Side-chain changes in a minibinder against an ArsR-type helix-turn-helix protein

The starting design was a 65-residue minibinder that laid two helices across a largely helical surface of its target, an HTH ArsR-type domain-containing protein.

Target sequence: MADELEPAELAAVFGALSNPARLAIMQWLKDPSDFPPQLEPAEQVGVCLKHIQSRAGVSQSTASQYMAVLQRAHLVTSTKIGPWVHYKRNADYLDRLTETIKTDL

Starting binder sequence: MKEELFKKFEKIFEKVFNELKEEIKEEYKENGLELTDKDFEILRMYVLSFFLDLFEEKLDEYENQ

Here is the predicted structure of the unmutated complex.
């Protein structure tokens, strides 16, 4: 496992959350079951982009852009099932952040 | 102690986040928004709160499972 996060990587993570809508999305993804029902279990594959878009109240292109920023920062992972893209928190990366902060402080 | 860890993280977070201020303001400007210094301070508090909640979540996973 990576033992350490570089300052530039921390800056990228913090910057990705500096948009209120992207921050809210990350908070909502803590509880995927709070989104409307979908065909594939959200806890396993993530929340479909359409439900994220609807809850955020933005266009599909804006929602897609938000998720791309979060994914580039490693905060979410995506799963494509047919034409549908789903997103969930990147639990492994979030664990790394927590452990790095515990050991580097 | 949790309090000690959170205080150390807060210092590091504020230092790094404050260095991002101009980049964040530029992103807002590109979206037609003007981020005042007061708005930036509020934003910083919201982002900090996310990480503090994350730490609580991960520590609870250890204690309960």
């Amino acid at each position: 496992m990576a033992d350490e996060l570089e300052p530039a990587e921390l800056a990228a993570v913090f910057g990705a959350l500096s948009n209120p809508a992207r921050l809210a999305i990350m908070q909502w993804l803590k509880d995927p079951s709070d989104f409307p029902p979908q065909l594939e279990p959200a806890e396993q594959v993530g929340v479909c982009l359409k439900h994220i878009q609807s809850r955020a109240g933005v266009s599909q292109s804006t929602a897609s852009q938000y998720m791309a920023v979060l994914q580039r920062a490693h905060l979410v992972t995506s799963t494509k099932i047919g034409p549908w893209v789903h997103y969930k928190r990147n639990a492994d990366y979030l664990d790394r952040l927590t452990e790095t902060i515990k050991t580097d402080l | 102690m949790k309090e000690e860890l959170f205080k150390k993280f807060e210092k590091i977070f504020e230092k790094v986040f404050n260095e991002l201020k101009e980049e964040i303001k530029e992103e807002y400007k590109e979206n037609g928004l003007e981020l005042t210094d007061k708005d930036f301070e509020i934003l910083r508090m919201y982002v900090l709160s996310f990480f503090l909640d994350l730490f609580e979540e991960k520590l609870d996973e250890y204690e309960n499972q």

Binder Phe9, Phe13, Val16, Phe17, Leu20 and Phe51 surrounded target Phe14, while binder Phe50 rested against target Leu17, Leu23, Met26 and Gln27. Both helices also reached the target's C-terminal region. Salt bridges joined binder Glu27 to target Arg22 and binder Lys58 to target Asp95.

All structures and outcomes described here were computed predictions, untested by experiment. Each variant was made from and compared with the best design so far, called the reference, and all mutations were in the binder.

1. The variant p.Lys8His/p.Glu27Asn was predicted to weaken binding greatly. His8 gave up the lysine's contact with target Leu105, and the shorter, uncharged Asn27 could not keep the salt bridge to target Arg22. The binder shifted, drawing its Leu5 away from target Ile101 and Lys102. The lost contacts may have helped hold it in register.

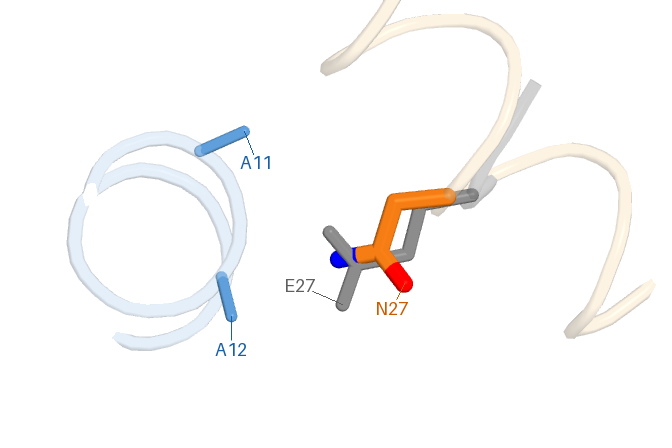
The p.Glu27Asn site near target Ala11 and Ala12, with the old binder laid onto the new pose (old side chain gray, new orange, target residues blue). In every panel, a dashed line is a polar contact in that particular model; the text counts only contacts that most of the models share.

2. With p.Leu43Val/p.Phe50Tyr/p.Phe51Val, predicted binding was essentially unchanged, and the starting design remained the reference. Val43 still met target Ser18, and Tyr50 preserved the phenylalanine's contacts. Val51 only grazed the target where Phe51 had lain against Val13, Phe14 and Leu17. The contacts did not explain why this loss was tolerated.

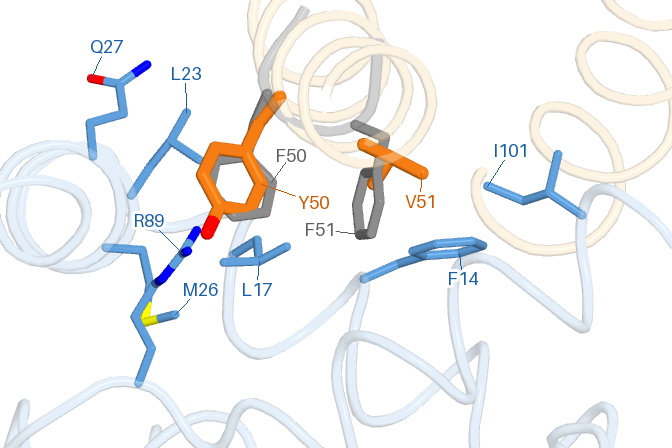
Mutations p.Phe50Tyr/p.Phe51Val with target Phe14, Leu17, Leu23, Met26 and Gln27.

3. A large predicted weakening followed p.Phe17Met/p.Leu20Val/p.Glu27Thr, and the binder could not be placed reliably. In the reference, Phe17 and Leu20 had helped enclose target Phe14, and Glu27 had paired with target Arg22. Reduced hydrophobic cover, the missing charge or both could have been responsible.

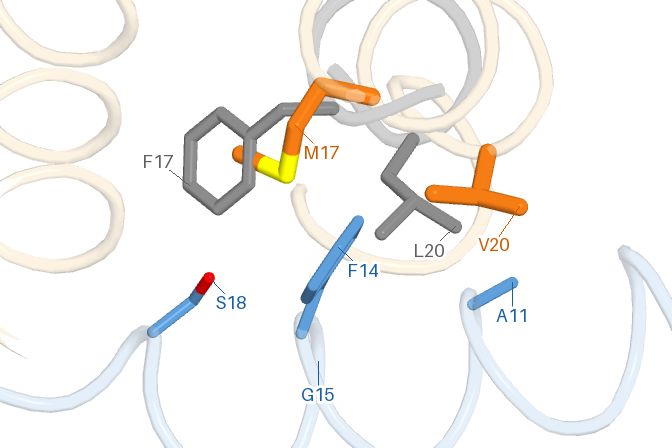
Mutations p.Phe17Met/p.Leu20Val beside target Ala11, Phe14, Gly15 and Ser18.

4. The pair p.Phe50Ser/p.Leu54Phe was predicted to weaken binding severely. Ser50 kept target Leu23 and hydrogen-bonded to Gln27, but no longer reached Leu17 or Met26. Phe54 retained target Leu94 and added Arg89. These additions apparently could not make up for removing a broad ring from a mostly nonpolar patch.

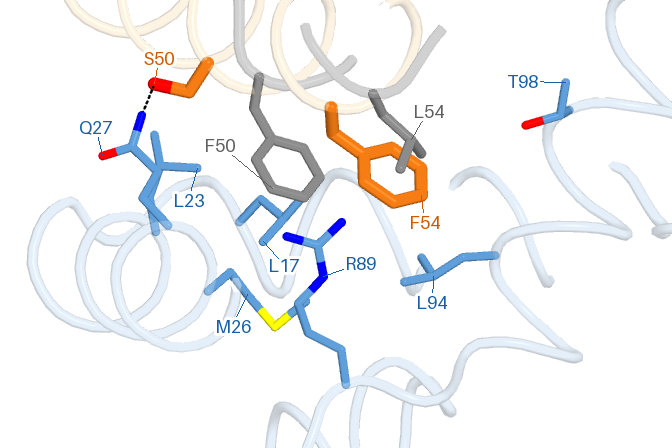
Mutations p.Phe50Ser/p.Leu54Phe with target Leu23, Gln27, Arg89 and Leu94.

5. Binding was expected to be much weaker with p.Lys8Ile/p.Ile24His, which yielded no dependable pose. Lys8 had touched target Leu105, and Ile24 had met target Ser18. One mutation removed a charge near the target's C terminus and the other introduced a polar ring, but their effects could not be separated.

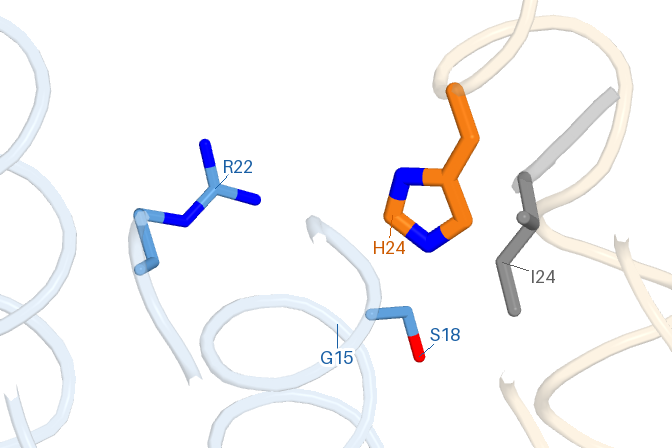
The p.Ile24His site with target Gly15, Ser18 and Arg22.

6. The combination p.Ile12Gln/p.Phe13Trp/p.Phe50Trp sharply weakened predicted binding. Trp13 stayed on target Phe14, and Trp50 added target Leu97 to the old ring's partners. Gln12 merely brushed target Asp104 and Leu105, whereas isoleucine had rested against Leu105. Losing that nonpolar contact or accommodating the larger rings may have been costly.

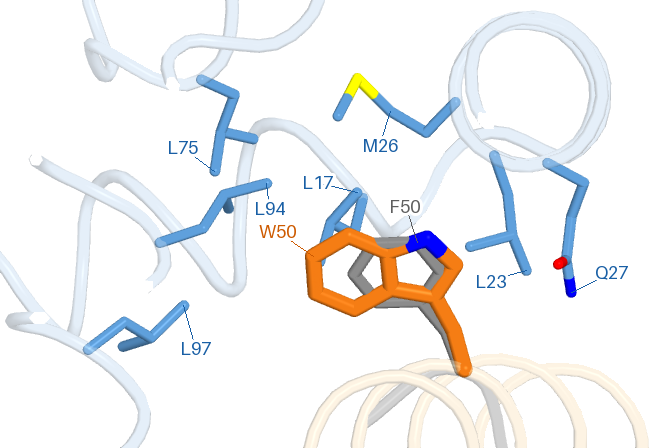
The p.Phe50Trp site among target Leu17, Leu23, Met26, Gln27 and Leu97.

7. The variant p.Lys8Arg/p.Val16Ile/p.Glu19Gly was predicted to strengthen binding and became the reference. Arg8 kept the contact with target Leu105 and added a hydrogen bond to its backbone, a role suited to the long side chain and its guanidinium group. Ile16, one carbon larger than valine, reached target Leu10 as well as Ala11 and Phe14. Position 19 had no lasting target contact before or after. The new contacts plausibly outweighed the separation of binder Leu5 from target Ile101, although no mutation was tested alone.

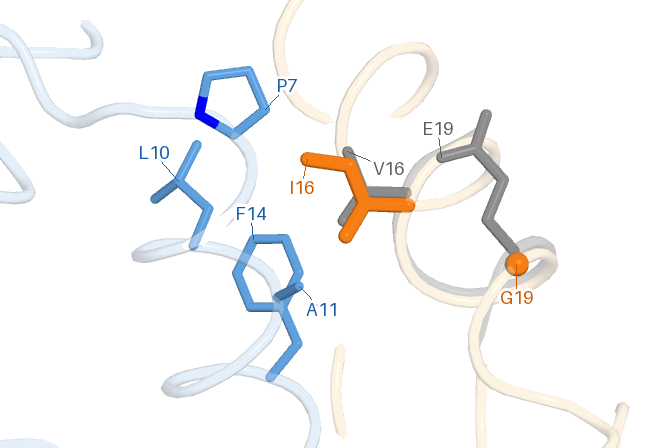
Mutations p.Val16Ile/p.Glu19Gly with target Pro7, Leu10, Ala11 and Phe14.

8. Introducing p.Phe55Ile/p.Tyr62Glu strengthened predicted binding, and both mutations were carried into the new reference. Ile55 kept target Ile101 but relinquished Leu97 and Thr98, while binder Leu54 moved from target Leu94 to Thr98. Where Tyr62 had scarcely reached target Lys102, Glu62 lay against it and formed a salt bridge, despite the like charge of nearby target Glu99. The charge pair may have helped, but its share could not be separated from the repacking.

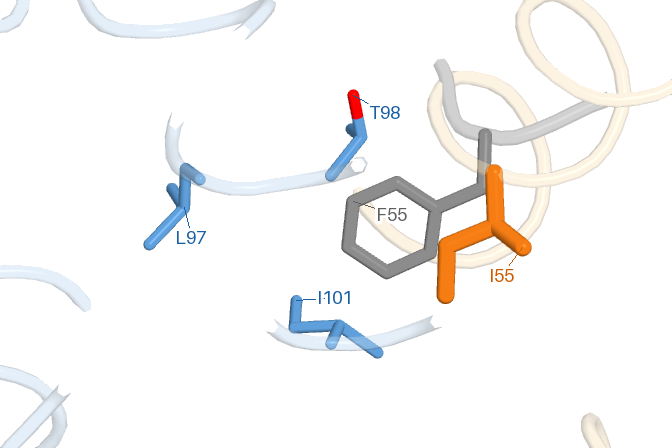
The p.Phe55Ile site beside target Leu97, Thr98 and Ile101.

9. Weaker binding was predicted for p.Glu4Lys/p.Glu22Asp/p.Phe51Leu. Binder positions 4 and 22 had no persistent target contacts in either form. Leu51 retained target Phe14 but lost Val13 and Leu17. That loss offered only a partial explanation, since the smaller valine had been tolerated alongside different mutations in variant 2.

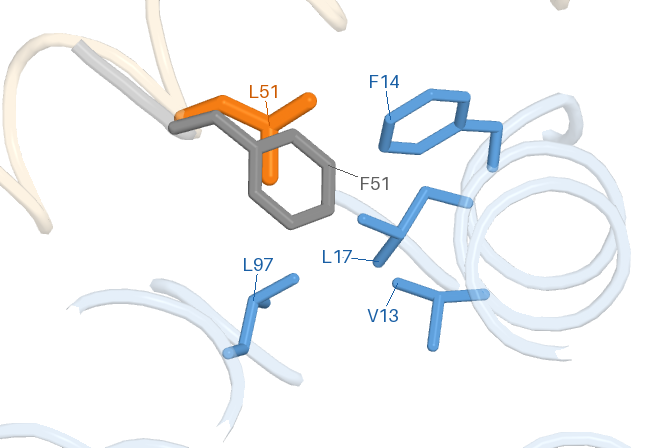
The p.Phe51Leu site with target Val13, Phe14, Leu17 and Leu97.

10. The mutations p.Phe51Glu/p.Lys58Asn were predicted to weaken binding greatly and left the pose uncertain. Glutamate put a charge where Phe51 had met target Val13, Phe14 and Leu17, and asparagine removed the charge that had paired with target Asp95. Burying a carboxylate among nonpolar groups is generally costly, so both mutations may have contributed.

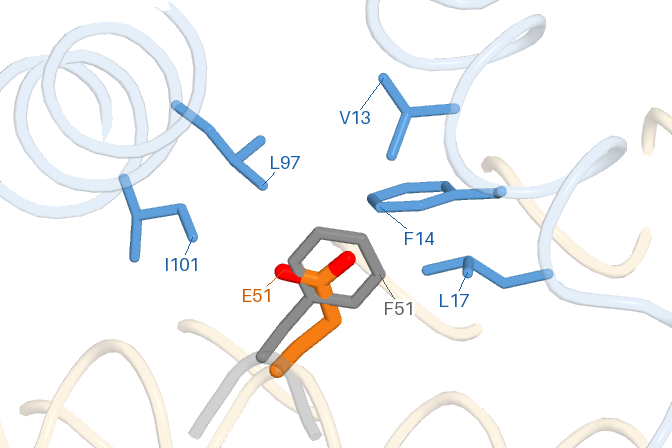
The p.Phe51Glu site among target Val13, Phe14, Leu17 and Ile101.

11. For p.Ile12Val/p.Phe51Leu/p.Glu62Gln, modelled binding weakened. Val12 still touched target Leu105, while Leu51 again held only Phe14. Neutral Gln62 replaced the salt bridge to target Lys102 with a hydrogen bond. Together with variant 9, this cast suspicion on leucine at position 51 without isolating it.

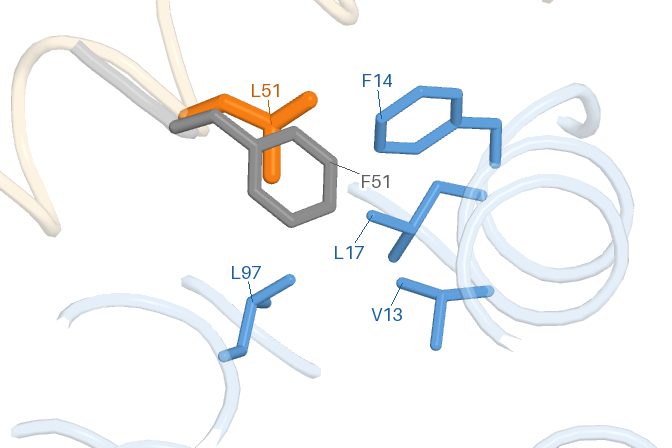
Target Val13, Phe14, Leu17 and Leu97 around p.Phe51Leu.

12. Predicted binding fell steeply with p.Phe51Pro/p.Leu54Val/p.Glu57His, and no trustworthy pose emerged. In the reference, Phe51 had covered the patch around target Phe14, Leu54 had met Thr98, and Glu57 had formed a salt bridge with target Lys30. Besides threatening these contacts, the mutations may have distorted the second helix, because proline cannot donate a backbone hydrogen bond.

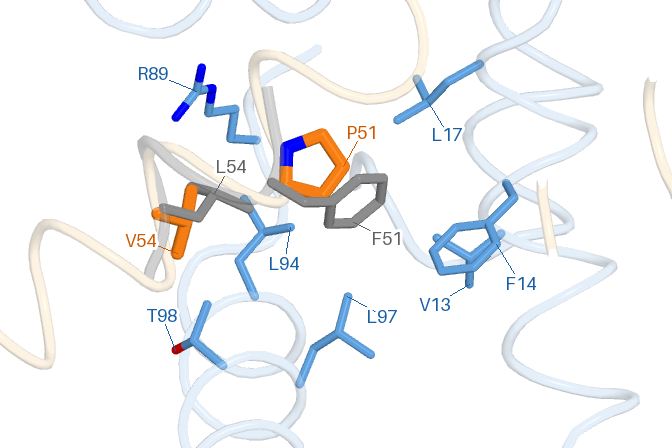
Mutations p.Phe51Pro/p.Leu54Val laid onto the reference pose, with target Phe14, Leu17, Leu94 and Thr98.

13. The variant p.Phe50Thr/p.Ile55Gln was expected to bind far more weakly, and its placement was unresolved. Polar side chains replaced both the ring that had spanned target Leu17, Leu23, Met26 and Gln27 and the isoleucine against target Ile101. The second helix probably retained too little hydrophobic surface.

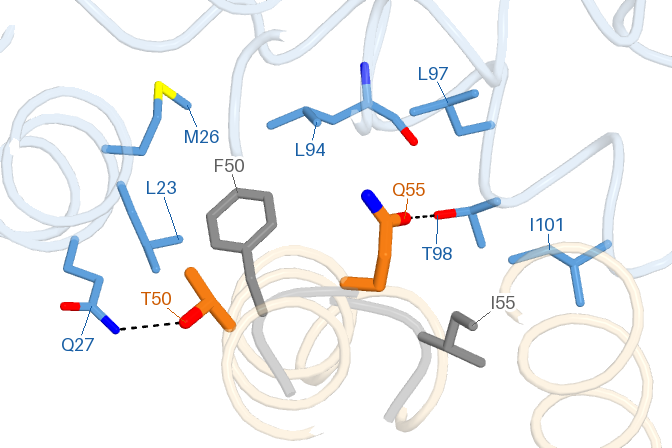
Mutations p.Phe50Thr/p.Ile55Gln with target Leu23, Met26, Gln27 and Ile101.

14. Combining p.Ile24Asn/p.Val47Met/p.Phe50Asp greatly weakened computed binding and gave no reliable arrangement of the complex. Ile24 had contacted target Ser18, while Val47 and Phe50 had shared target Leu17. A short, charged aspartate seemed poorly suited to that nonpolar surface, though the other mutations could also have mattered.

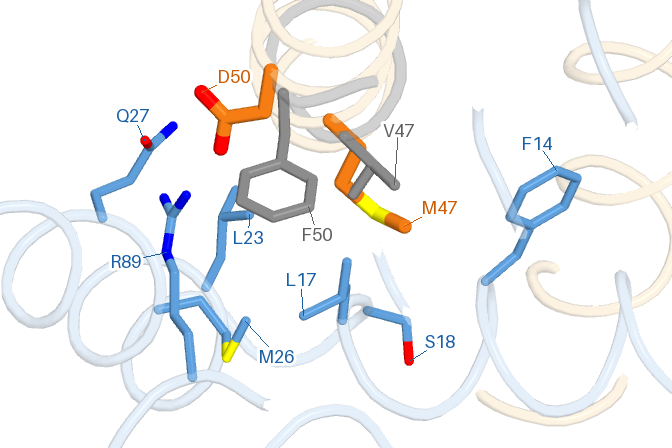
Mutations p.Val47Met/p.Phe50Asp laid onto the reference pose, near target Leu17, Ser18, Leu23 and Met26.

15. Much weaker binding was predicted for p.Phe13Ile/p.Leu20Phe/p.Lys58Arg, whose pose was in doubt. Phe13 and Leu20 had flanked target Phe14, and Lys58 had paired with target Asp95. Each mutation preserved hydrophobicity or charge, which suggested that shape mattered at one or more of these positions.

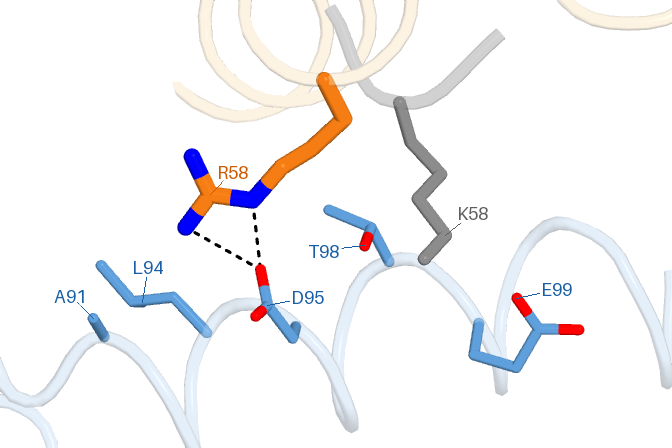
The p.Lys58Arg site with target Leu94, Asp95, Thr98 and Glu99.

16. The pair p.Phe50Gln/p.Leu54Met was predicted to weaken binding substantially. Gln50 retained only target Leu23, and Met54 lost Thr98 without finding a steady partner. Binder Phe17 also parted from target Phe14, and binder Leu43 from target Ser18. The flexible replacements appeared to loosen the interface beyond their own sites.

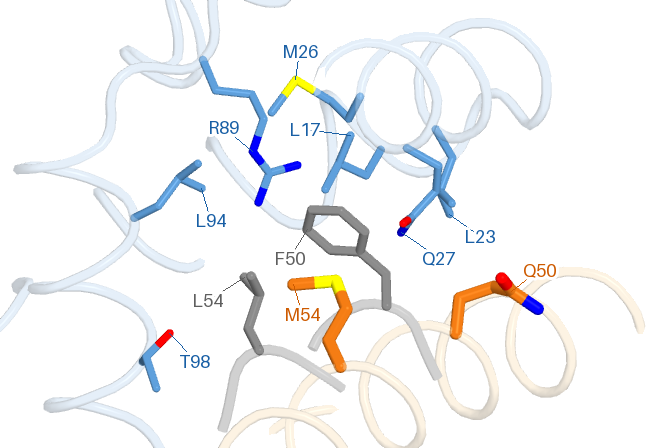
Mutations p.Phe50Gln/p.Leu54Met with target Leu17, Leu23, Met26 and Thr98.

17. With p.Tyr28Glu/p.Phe50Tyr/p.Leu59Arg, predicted binding was far weaker. Tyr50 preserved the ring's contacts, as in variant 2, pointing tentatively to the other mutations. Position 28 only skimmed the region of target Ser18 in either form. Arg59 lost the leucine's contact with target Lys102, perhaps through repulsion between positive charges.

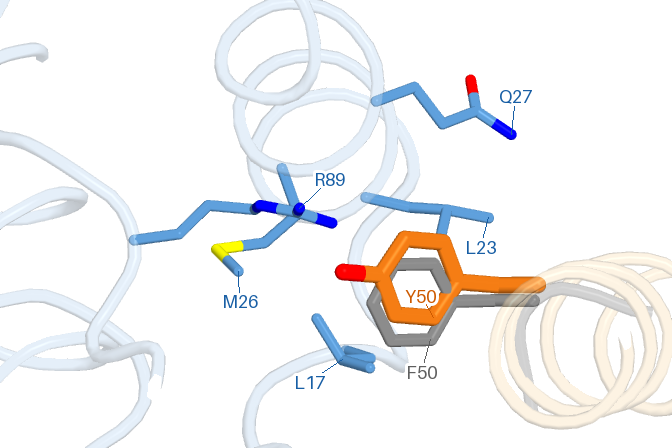
The p.Phe50Tyr site among target Leu17, Leu23, Met26 and Gln27.

18. The variant p.Leu54Phe/p.Ile55Phe/p.Glu62Tyr left predicted binding about level and was not carried forward. Phe54 met target Leu94 instead of Thr98, and Phe55 added Leu97 and Thr98 to its contact with Ile101. Tyr62 lay against target Lys102 without a salt bridge. Broader aromatic packing may have offset the lost charge pair.

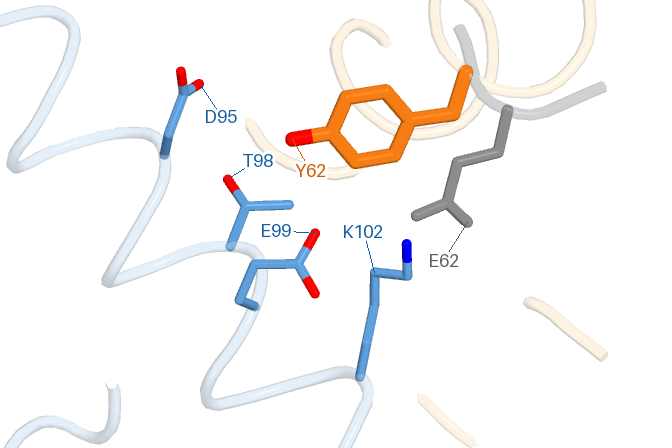
The p.Glu62Tyr site beside target Asp95, Thr98, Glu99 and Lys102.

19. A large loss of predicted binding accompanied p.Arg8Met/p.Ile12Tyr/p.Phe50Asn. Met8 touched target Leu105 without the backbone hydrogen bond, while Tyr12 kept Leu105 and added Leu10. Asn50 hydrogen-bonded to target Gln27 but abandoned Leu17 and Met26, and binder Leu54, Ile55 and Glu57 lost contacts too. As in variant 4, polar bonding seemed a poor substitute for the ring.

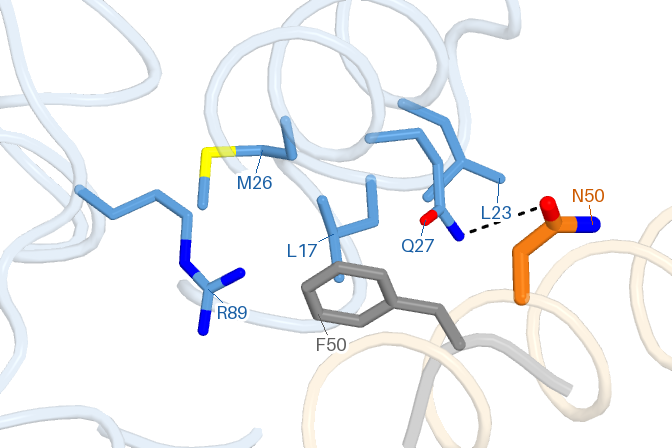
The p.Phe50Asn site with target Leu17, Leu23, Met26 and Gln27.

The best design was variant 8, which carried p.Lys8Arg/p.Val16Ile/p.Glu19Gly/p.Phe55Ile/p.Tyr62Glu. It was predicted to bind far more strongly than the starting design, with a confidently modelled interface.

Final binder sequence: MKEELFKRFEKIFEKIFNGLKEEIKEEYKENGLELTDKDFEILRMYVLSFFLDLIEEKLDEEENQ

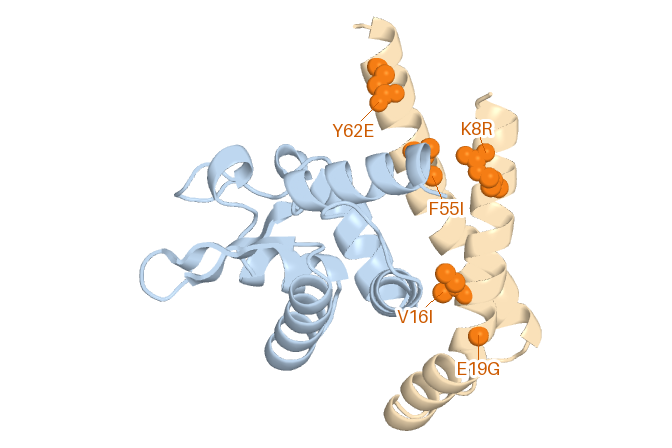
The whole final complex, with the target pale blue, the binder pale orange and side chains that differ from the start as orange spheres.

Overall, the predictions favored a hydrophobic center with polar contacts at its edges, although every residue's role was inferred from combined mutations. Binder Phe9, Phe13, Ile16, Phe17, Leu20 and Phe51 enclosed target Phe14, with valine tolerated at position 51 in one combination. Position 50 suited phenylalanine, or possibly tyrosine, spanning target Leu17, Leu23, Met26 and Gln27. Nonpolar residues at binder positions 12, 54, 55 and 59 covered the target's C-terminal region.

At the edges, the favored design paired binder Arg8 with the backbone of target Leu105, and binder Glu27, Glu57, Lys58 and Glu62 with target Arg22, Lys30, Asp95 and Lys102, respectively. The Glu62 salt bridge was dispensable when positions 54 and 55 were both phenylalanine. The predictions disfavored variants that put a nonaromatic polar residue at position 50, placed leucine, glutamate or proline at 51, reshaped positions 13, 17 or 20, or removed the charge at 27 or 58.